User: The target is the copper chaperone PCu(A)C from Caulobacteraceae.

Target sequence: MKRFAPLLLLALAACGSPAAKPSAGARVEVTDPWCRATPNGAPTGGCFVTLTAIGGGDRLVRVSTDRARTVQIHEMSTGGGVMKMGEMAEGLLLPDGRPQALAPGGSHIMLVGLTGPLVAGETVTLALTFQHAPQMDVRAQVRPIGATAGADHMAH

Starting minibinder: DLDVYFGRDGDEYYYAVAIIRARSRREFRRLLRRFRRRLRRFLRRHAPEYADEIDDDGLPEDYLLEMFYHREGDRHVFQFVFGFRRRR

Predicted structure:
Amino acid sequence: MKRFAPLLLLALAACGSPAAKPSAGARVEVTDPWCRATPNGAPTGGCFVTLTAIGGGDRLVRVSTDRARTVQIHEMSTGGGVMKMGEMAEGLLLPDGRPQALAPGGSHIMLVGLTGPLVAGETVTLALTFQHAPQMDVRAQVRPIGATAGADHMAH
Amino acid sequence: DLDVYFGRDGDEYYYAVAIIRARSRREFRRLLRRFRRRLRRFLRRHAPEYADEIDDDGLPEDYLLEMFYHREGDRHVFQFVFGFRRRR
Repeated sequence: MKRFAPLLLLALAACGSPAAKPSAGARVEVTDPWCRATPNGAPTGGCFVTLTAIGGGDRLVRVSTDRARTVQIHEMSTGGGVMKMGEMAEGLLLPDGRPQALAPGGSHIMLVGLTGPLVAGETVTLALTFQHAPQMDVRAQVRPIGATAGADHMAH
Repeated sequence: DLDVYFGRDGDEYYYAVAIIRARSRREFRRLLRRFRRRLRRFLRRHAPEYADEIDDDGLPEDYLLEMFYHREGDRHVFQFVFGFRRRR
């Protein structure tokens, strides 16, 4: 009796791409979103954040903002004596339950072709697109040019 | 092509921002040398305790806060941010 209605709904859902719908209960927690201020005329800015996937692993696929022409997720790491630097075209992997930091001196969100300077005290809205979790908007505080990484250092 | 911005970030930092657009490693090294000369001059004027710490070669990595890289056509575009904590 009720079994016919659920099967029809599942059949309709099967017509779409397997990766098109968010997983139920999937979400990403966002910690310490901020951007570094830029001098007037600088073409590029950087934003930083820590992301934790909840309810299964995920991937940050794309970032966008109205403050830049394009946004890239950039890798910067030194492993085994090799420096890796460049756009992460496949996005940032978010292992289940493990915080992944995009921080100064490491991987970061790069705002290319700024529409104007990032001024300390402003906010930048970053639209984050994930493989599984729903898209979300994050308000990143613009910090002074001399700001350093590490949330604990900001407390004191 | 070399653009350089110097300034003060409140009472905490002097900063330098260098934007280098280069087609080759040789052009990059030439522009970086020009930046180092300008940086050393700025530091001698405003923060002399740091001026002697800028080596004659390479990037002054001890003071590097950020580096951005991307391509614009046939050019490599680097944007460096350096910070020098003000001492009292």

Reply: Every structure here is modeled, and every binding effect is predicted rather than measured.

User: Rank the binder mutations E66W and Q79F, made together, against the starting design: which binds more strongly?

Reply: The starting design is predicted to bind far more strongly, so it stays. Its Glu66, on strand 3, forms a salt bridge with target Arg36 and rests against Phe48. Its Gln79, on strand 4, hydrogen-bonds to the target's Thr44 backbone. The aromatic replacements probably forfeit both polar links, but the variant cannot be placed reliably on the target.

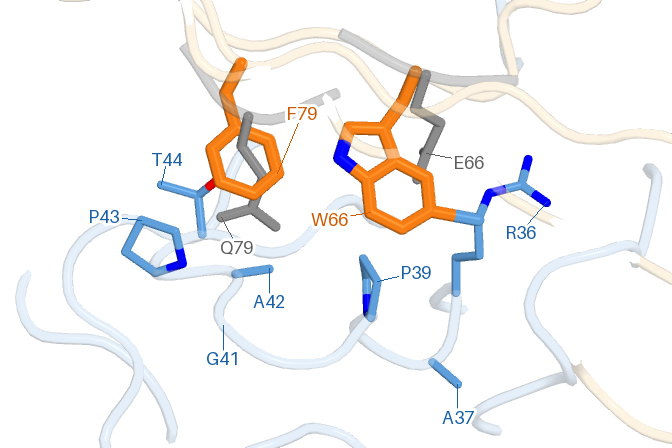
E66W and Q79F near target Arg36 and Thr44, with old side chains gray, new ones orange and target residues blue. Only one of the repeated predictions is pictured each time, with dashes for its possible hydrogen bonds; the text goes by what most predictions agree on, which may be fewer bonds.

User: Does Y13F retain, exceed or fall short of the starting design's binding?

Reply: It is predicted to exceed it and becomes the best design so far. Either ring on strand 2 touches target Gly146. Binder Tyr5 gains contact with target Gly41, while binder Asp9 loses its hydrogen bond to Gly146. These changes do not clearly explain why removing the hydroxyl helps.

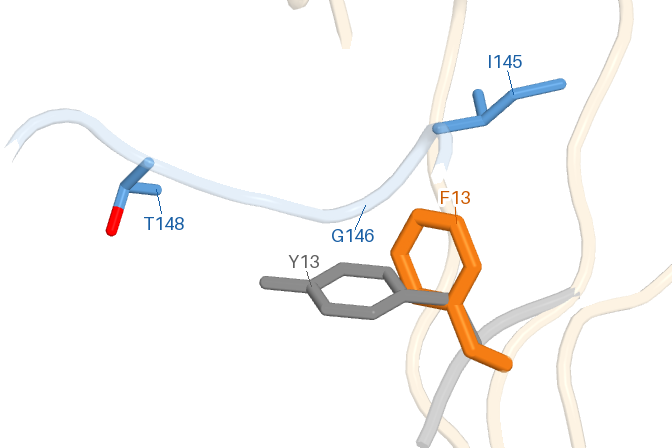
Y13F beside target Ile145 and Gly146.

User: Can I order D9A, I19Y and Y69R together without worrying about losing binding?

Reply: No, predicted binding drops sharply. On binder strand 1, Ala9 loses aspartate's hydrogen bond to the target's Ile145 backbone, and binder Phe68 separates from target Thr44. Binder Tyr19 and Arg69 add hydrogen bonds to the target backbone at Thr44 and Met85, respectively, apparently without compensating. No single mutation can be blamed.

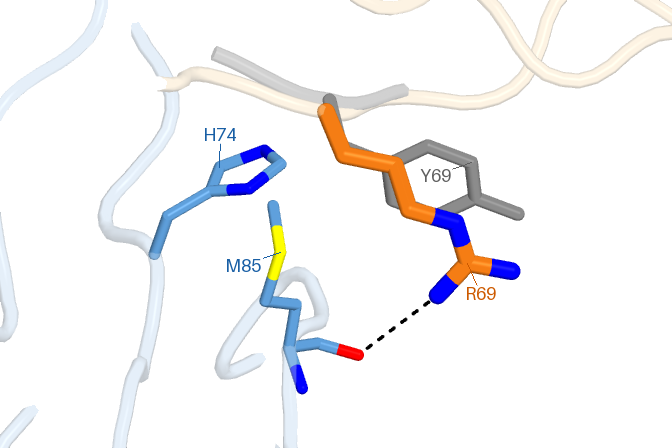
Y69R beside target His74 and Met85.

User: F13Y with I54L would impair recognition of the target. True?

Reply: True, recognition is expected to suffer. Binder loop position 54 makes no lasting target contact with either side chain. Tyr13 still touches target Gly146, and binder Asp9 regains its bond there. This mirrors round two, suggesting that the restored hydroxyl is the liability.

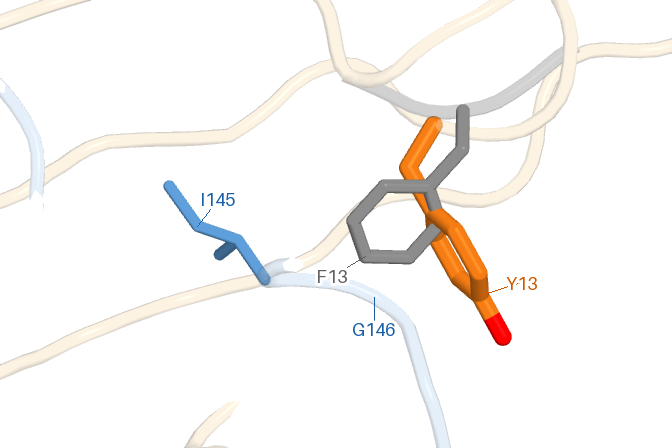
F13Y beside target Ile145 and Gly146.

User: Is H70F worse at binding than the best design so far?

Reply: Yes, it is modeled as worse. His70, on binder strand 3, lies against target Met110 and Val112. Phenylalanine keeps Val112 but trades Met110 for Pro43, so the smaller, polar ring may fit this spot better.

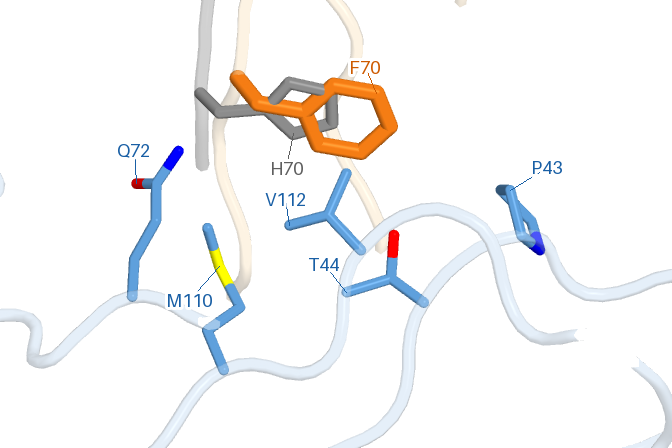
H70F among target Pro43, Met110 and Val112.

User: Rank Y5F with D9E against the best design so far: which binds more strongly?

Reply: The variant is predicted to be stronger, and both strand 1 mutations carry forward. Phe5 gives up tyrosine's hydrogen bond to target Gly41 but covers Ala42 as well as Pro39 and Gly41. Glu9 keeps the bond to the target's Ile145 backbone, adds one to Gly146, and lies along Pro144 and Ile145. Its extra methylene plausibly improves reach, though either mutation could drive the gain.

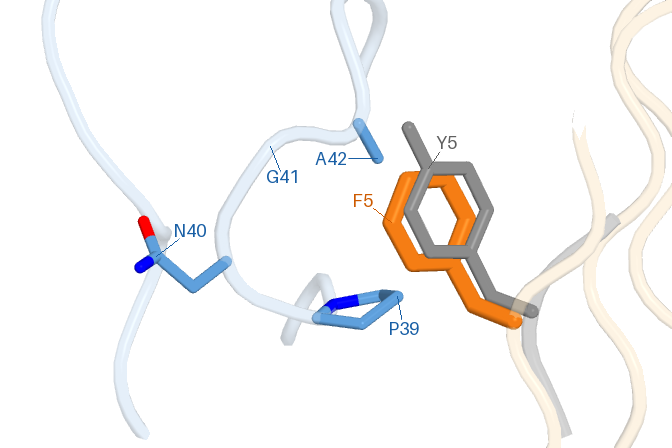
Y5F beside target Pro39, Gly41 and Ala42.

User: Does the combination of D3R, A47L and P60D retain, exceed or fall short of that binding?

Reply: It retains it in the predictions and is not adopted. Arg3, on strand 1, hydrogen-bonds to the target's Gly41 backbone, whereas aspartate had no stable partner. Binder loop positions 47 and 60 stay off the interface. The binder shifts on the target, with no net benefit.

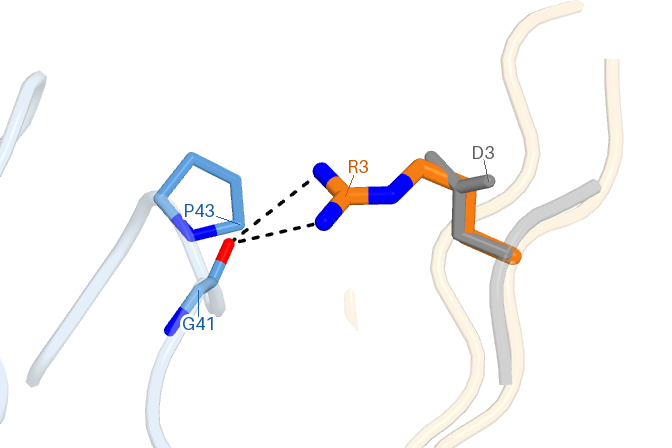
D3R near target Gly41 and Pro43.

User: Can I order P60D alone without losing binding?

Reply: Yes, binding is expected to hold steady. Neither proline nor aspartate in this loop engages the target, which probably explains the tolerance. The best design so far keeps Pro60.

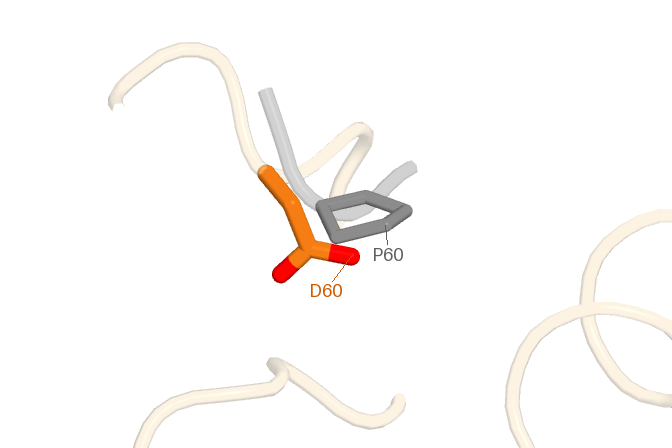
P60D, with no target residue close enough to draw.

User: F5T, Y15L and H70W together would impair recognition. True?

Reply: True, predicted recognition is severely impaired. Thr5 keeps only target Pro39, losing Gly41 and Ala42, and bulky Trp70 leaves target Met110 and Val112 for Pro43 and Thr44. Leu15, on strand 2, still touches target Ile145 and adds Gly146, but the binder repositions and its Glu9 loses hold of Pro144 and Ile145. The damage seems spread across several patches.

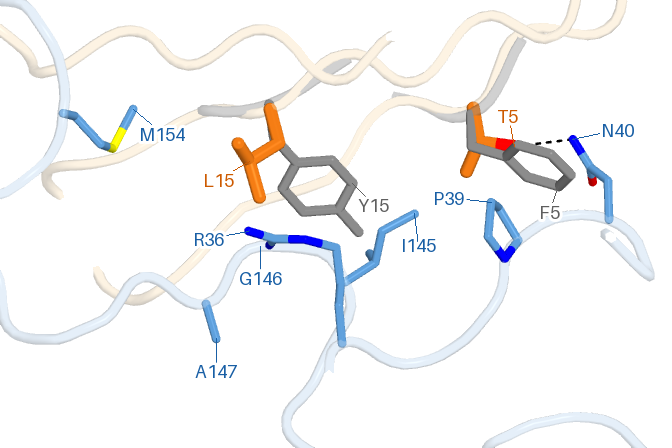
F5T and Y15L near target Pro39 and Ile145, with the old binder overlaid on the new pose.

User: Is the variant with I19W, F68I and Y69T worse than the best design so far?

Reply: Yes, its computed binding is far worse. Phe68, on strand 3, spans target Thr44, Gly45, Gly46, His108 and Met110, while isoleucine reaches only His108. Glycines leave backbone exposed, which a flat ring probably covers better. Binder Thr69 lacks the backbone bond to target His74, and the binder shifts. Its Trp19 gains a hydrogen bond to target Thr44 without rescuing the combination.

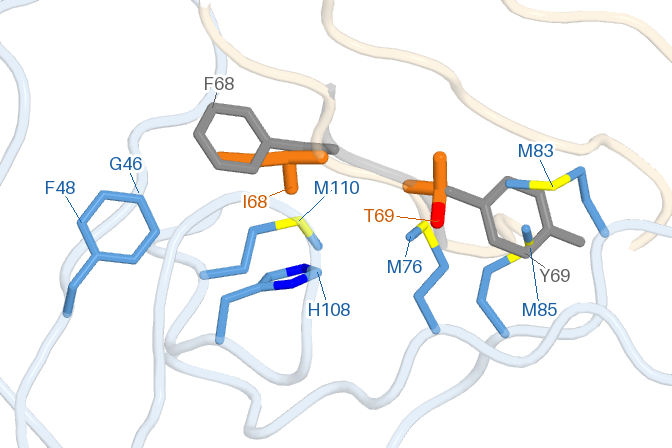
F68I and Y69T near target Met85, His108 and Met110, with the old binder overlaid on the new pose.

User: Rank D3R, A47L and E66D together against the best design so far.

Reply: The variant appears stronger in the models, and all three mutations carry forward. Asp66 keeps the salt bridge to target Arg36 while letting go of Phe48. Arg3 again bonds to target Gly41, and Leu47 stays off the interface. D3R and A47L brought no gain in round seven, hinting that the shorter acid matters, although E66D is not tested alone.

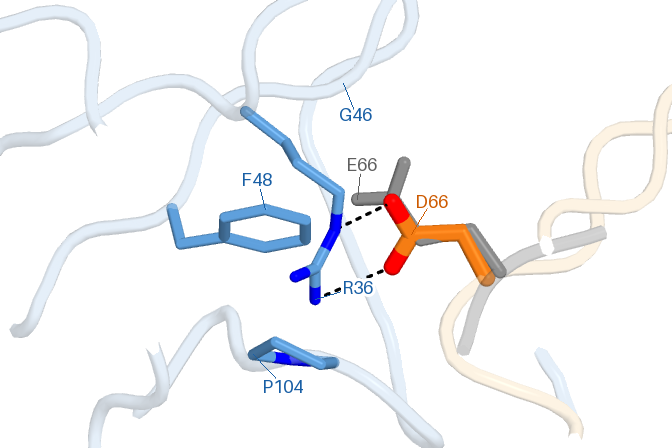
E66D beside target Arg36 and Phe48.

User: Does E61K with F68M retain, exceed or fall short of that binding?

Reply: It is predicted to fall short. Binder loop position 61 has no steady partner either way. Met68 keeps target Thr44, Gly45 and Met110 but misses Gly46 and His108, and binder Arg85 loses its bond to the target's Gly146 backbone. A flexible hydrophobic chain seems an incomplete substitute for the ring.

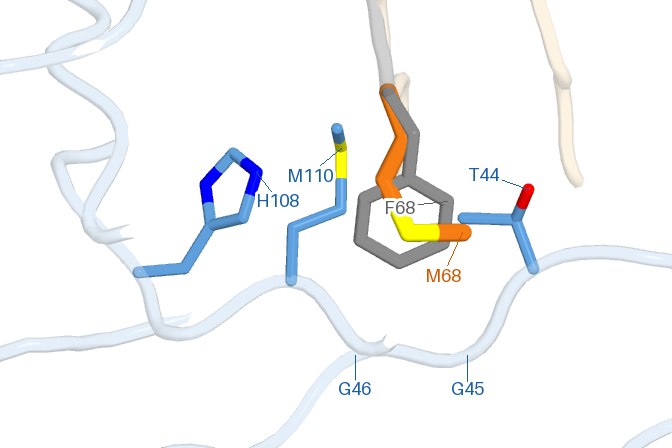
F68M among target Thr44, Gly46, His108 and Met110.

User: Can I order Y69V without worrying about binding?

Reply: Yes, predicted binding holds steady, though Tyr69 stays in the design. Valine on strand 3 preserves the contact with target Met85, which may be enough here. The backbone hydrogen bond to target His74 disappears at no evident cost.

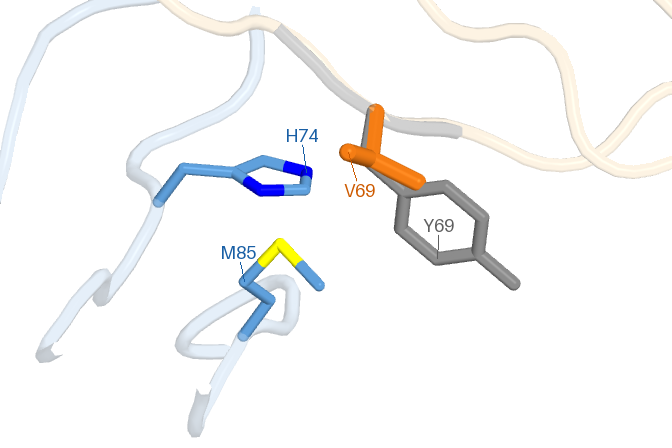
Y69V beside target His74 and Met85.

User: F5L, F13I and V81W together would impair recognition. True?

Reply: True, the models show a large loss. Without their rings, binder position 5 loses target Gly41 and position 13 loses target Ile145. On strand 4, Val81 only grazes the target, whereas tryptophan presses against its stretch from Arg36 to Pro39. Binder Gln79 also moves its bond from the backbone of target Thr44 to the side chain. The added bulk apparently cannot replace the original fit.

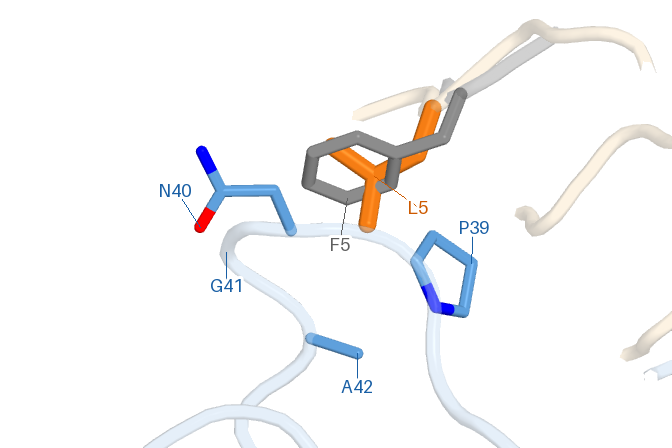
F5L beside target Pro39, Gly41 and Ala42.

User: Is the variant with F13Y, F68N and Y69L worse than the best design so far?

Reply: Yes, it is expected to bind far worse. Asn68 hydrogen-bonds to target His108 but uncovers Gly45 and Gly46. Tyr13 loses target Ile145, while Leu69 keeps target Met85 without the His74 bond. Earlier rounds make positions 68 and 13 the likelier causes.

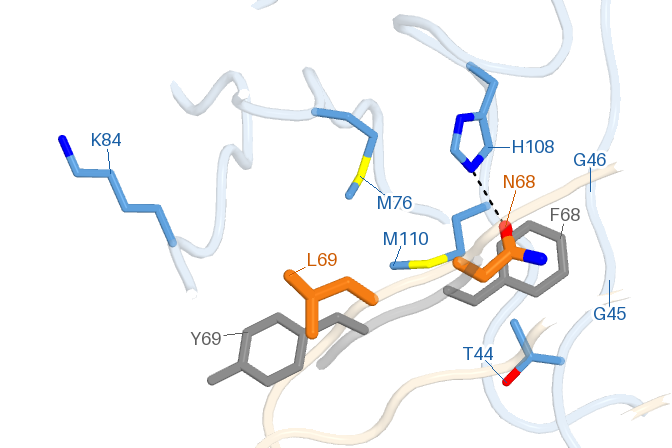
F68N and Y69L near target Gly45, Met76 and His108.

User: Rank D62Y with D66F against the best design so far.

Reply: The best design so far is predicted to bind far more strongly. Phe66 still touches target Arg36 but has no charge for the salt bridge, plausibly the main loss. Binder loop position 62 merely brushes target His156 before and His153 after. Binder Phe5 and Met67 also lose target Ala42 and Met83, respectively.

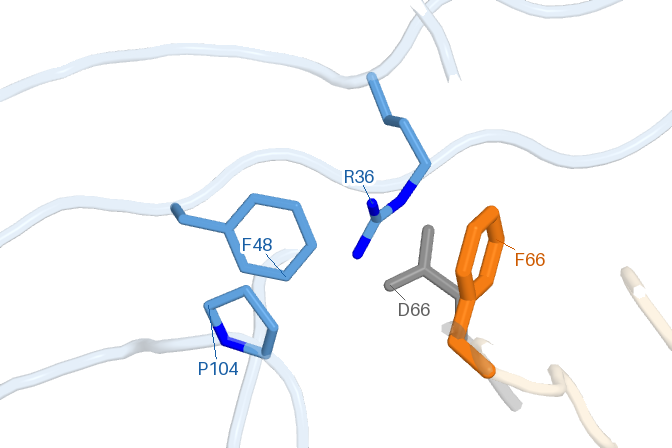
D66F beside target Arg36 and Phe48.

User: Which design is best overall?

Reply: The one carrying D3R, Y5F, D9E, Y13F, A47L and E66D. It is predicted to bind far better than the start, with a confidently modeled interface.

Final sequence: DLRVFFGREGDEFYYAVAIIRARSRREFRRLLRRFRRRLRRFLRRHLPEYADEIDDDGLPEDYLLDMFYHREGDRHVFQFVFGFRRRR

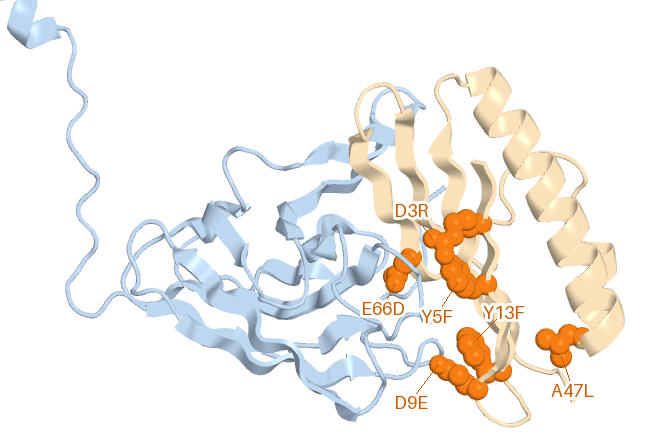
The final complex, with the target pale blue, the binder pale orange and side chains that differ from the start as orange spheres.

User: What does this target want from a binder?

Reply: The predictions favor a sheet that lays flat rings on the target, supported by well-placed polar links. On binder strand 3, that means an acid at 66 for target Arg36, phenylalanine at 68 for the patch around target Gly45 and His108, and histidine at 70 for target Met110 and Val112. Position 69 accepts tyrosine or valine against target Met85.

For the target's loops, they favor binder Phe5 over Pro39, Gly41 and Ala42, and binder Phe13 and Glu9 at Ile145 and Gly146. Binder Arg3, Gln79 and Arg85 supply further hydrogen bonds to the target backbone.

They argue against tyrosine at 13 and phenylalanine at 70. From combined mutations, and so less certainly, they also disfavor aromatics at 66, alanine at 9, tryptophan at 70, and removing the rings at 5, 13 or 68. An extra hydrogen bond alone is no assurance of better predicted binding.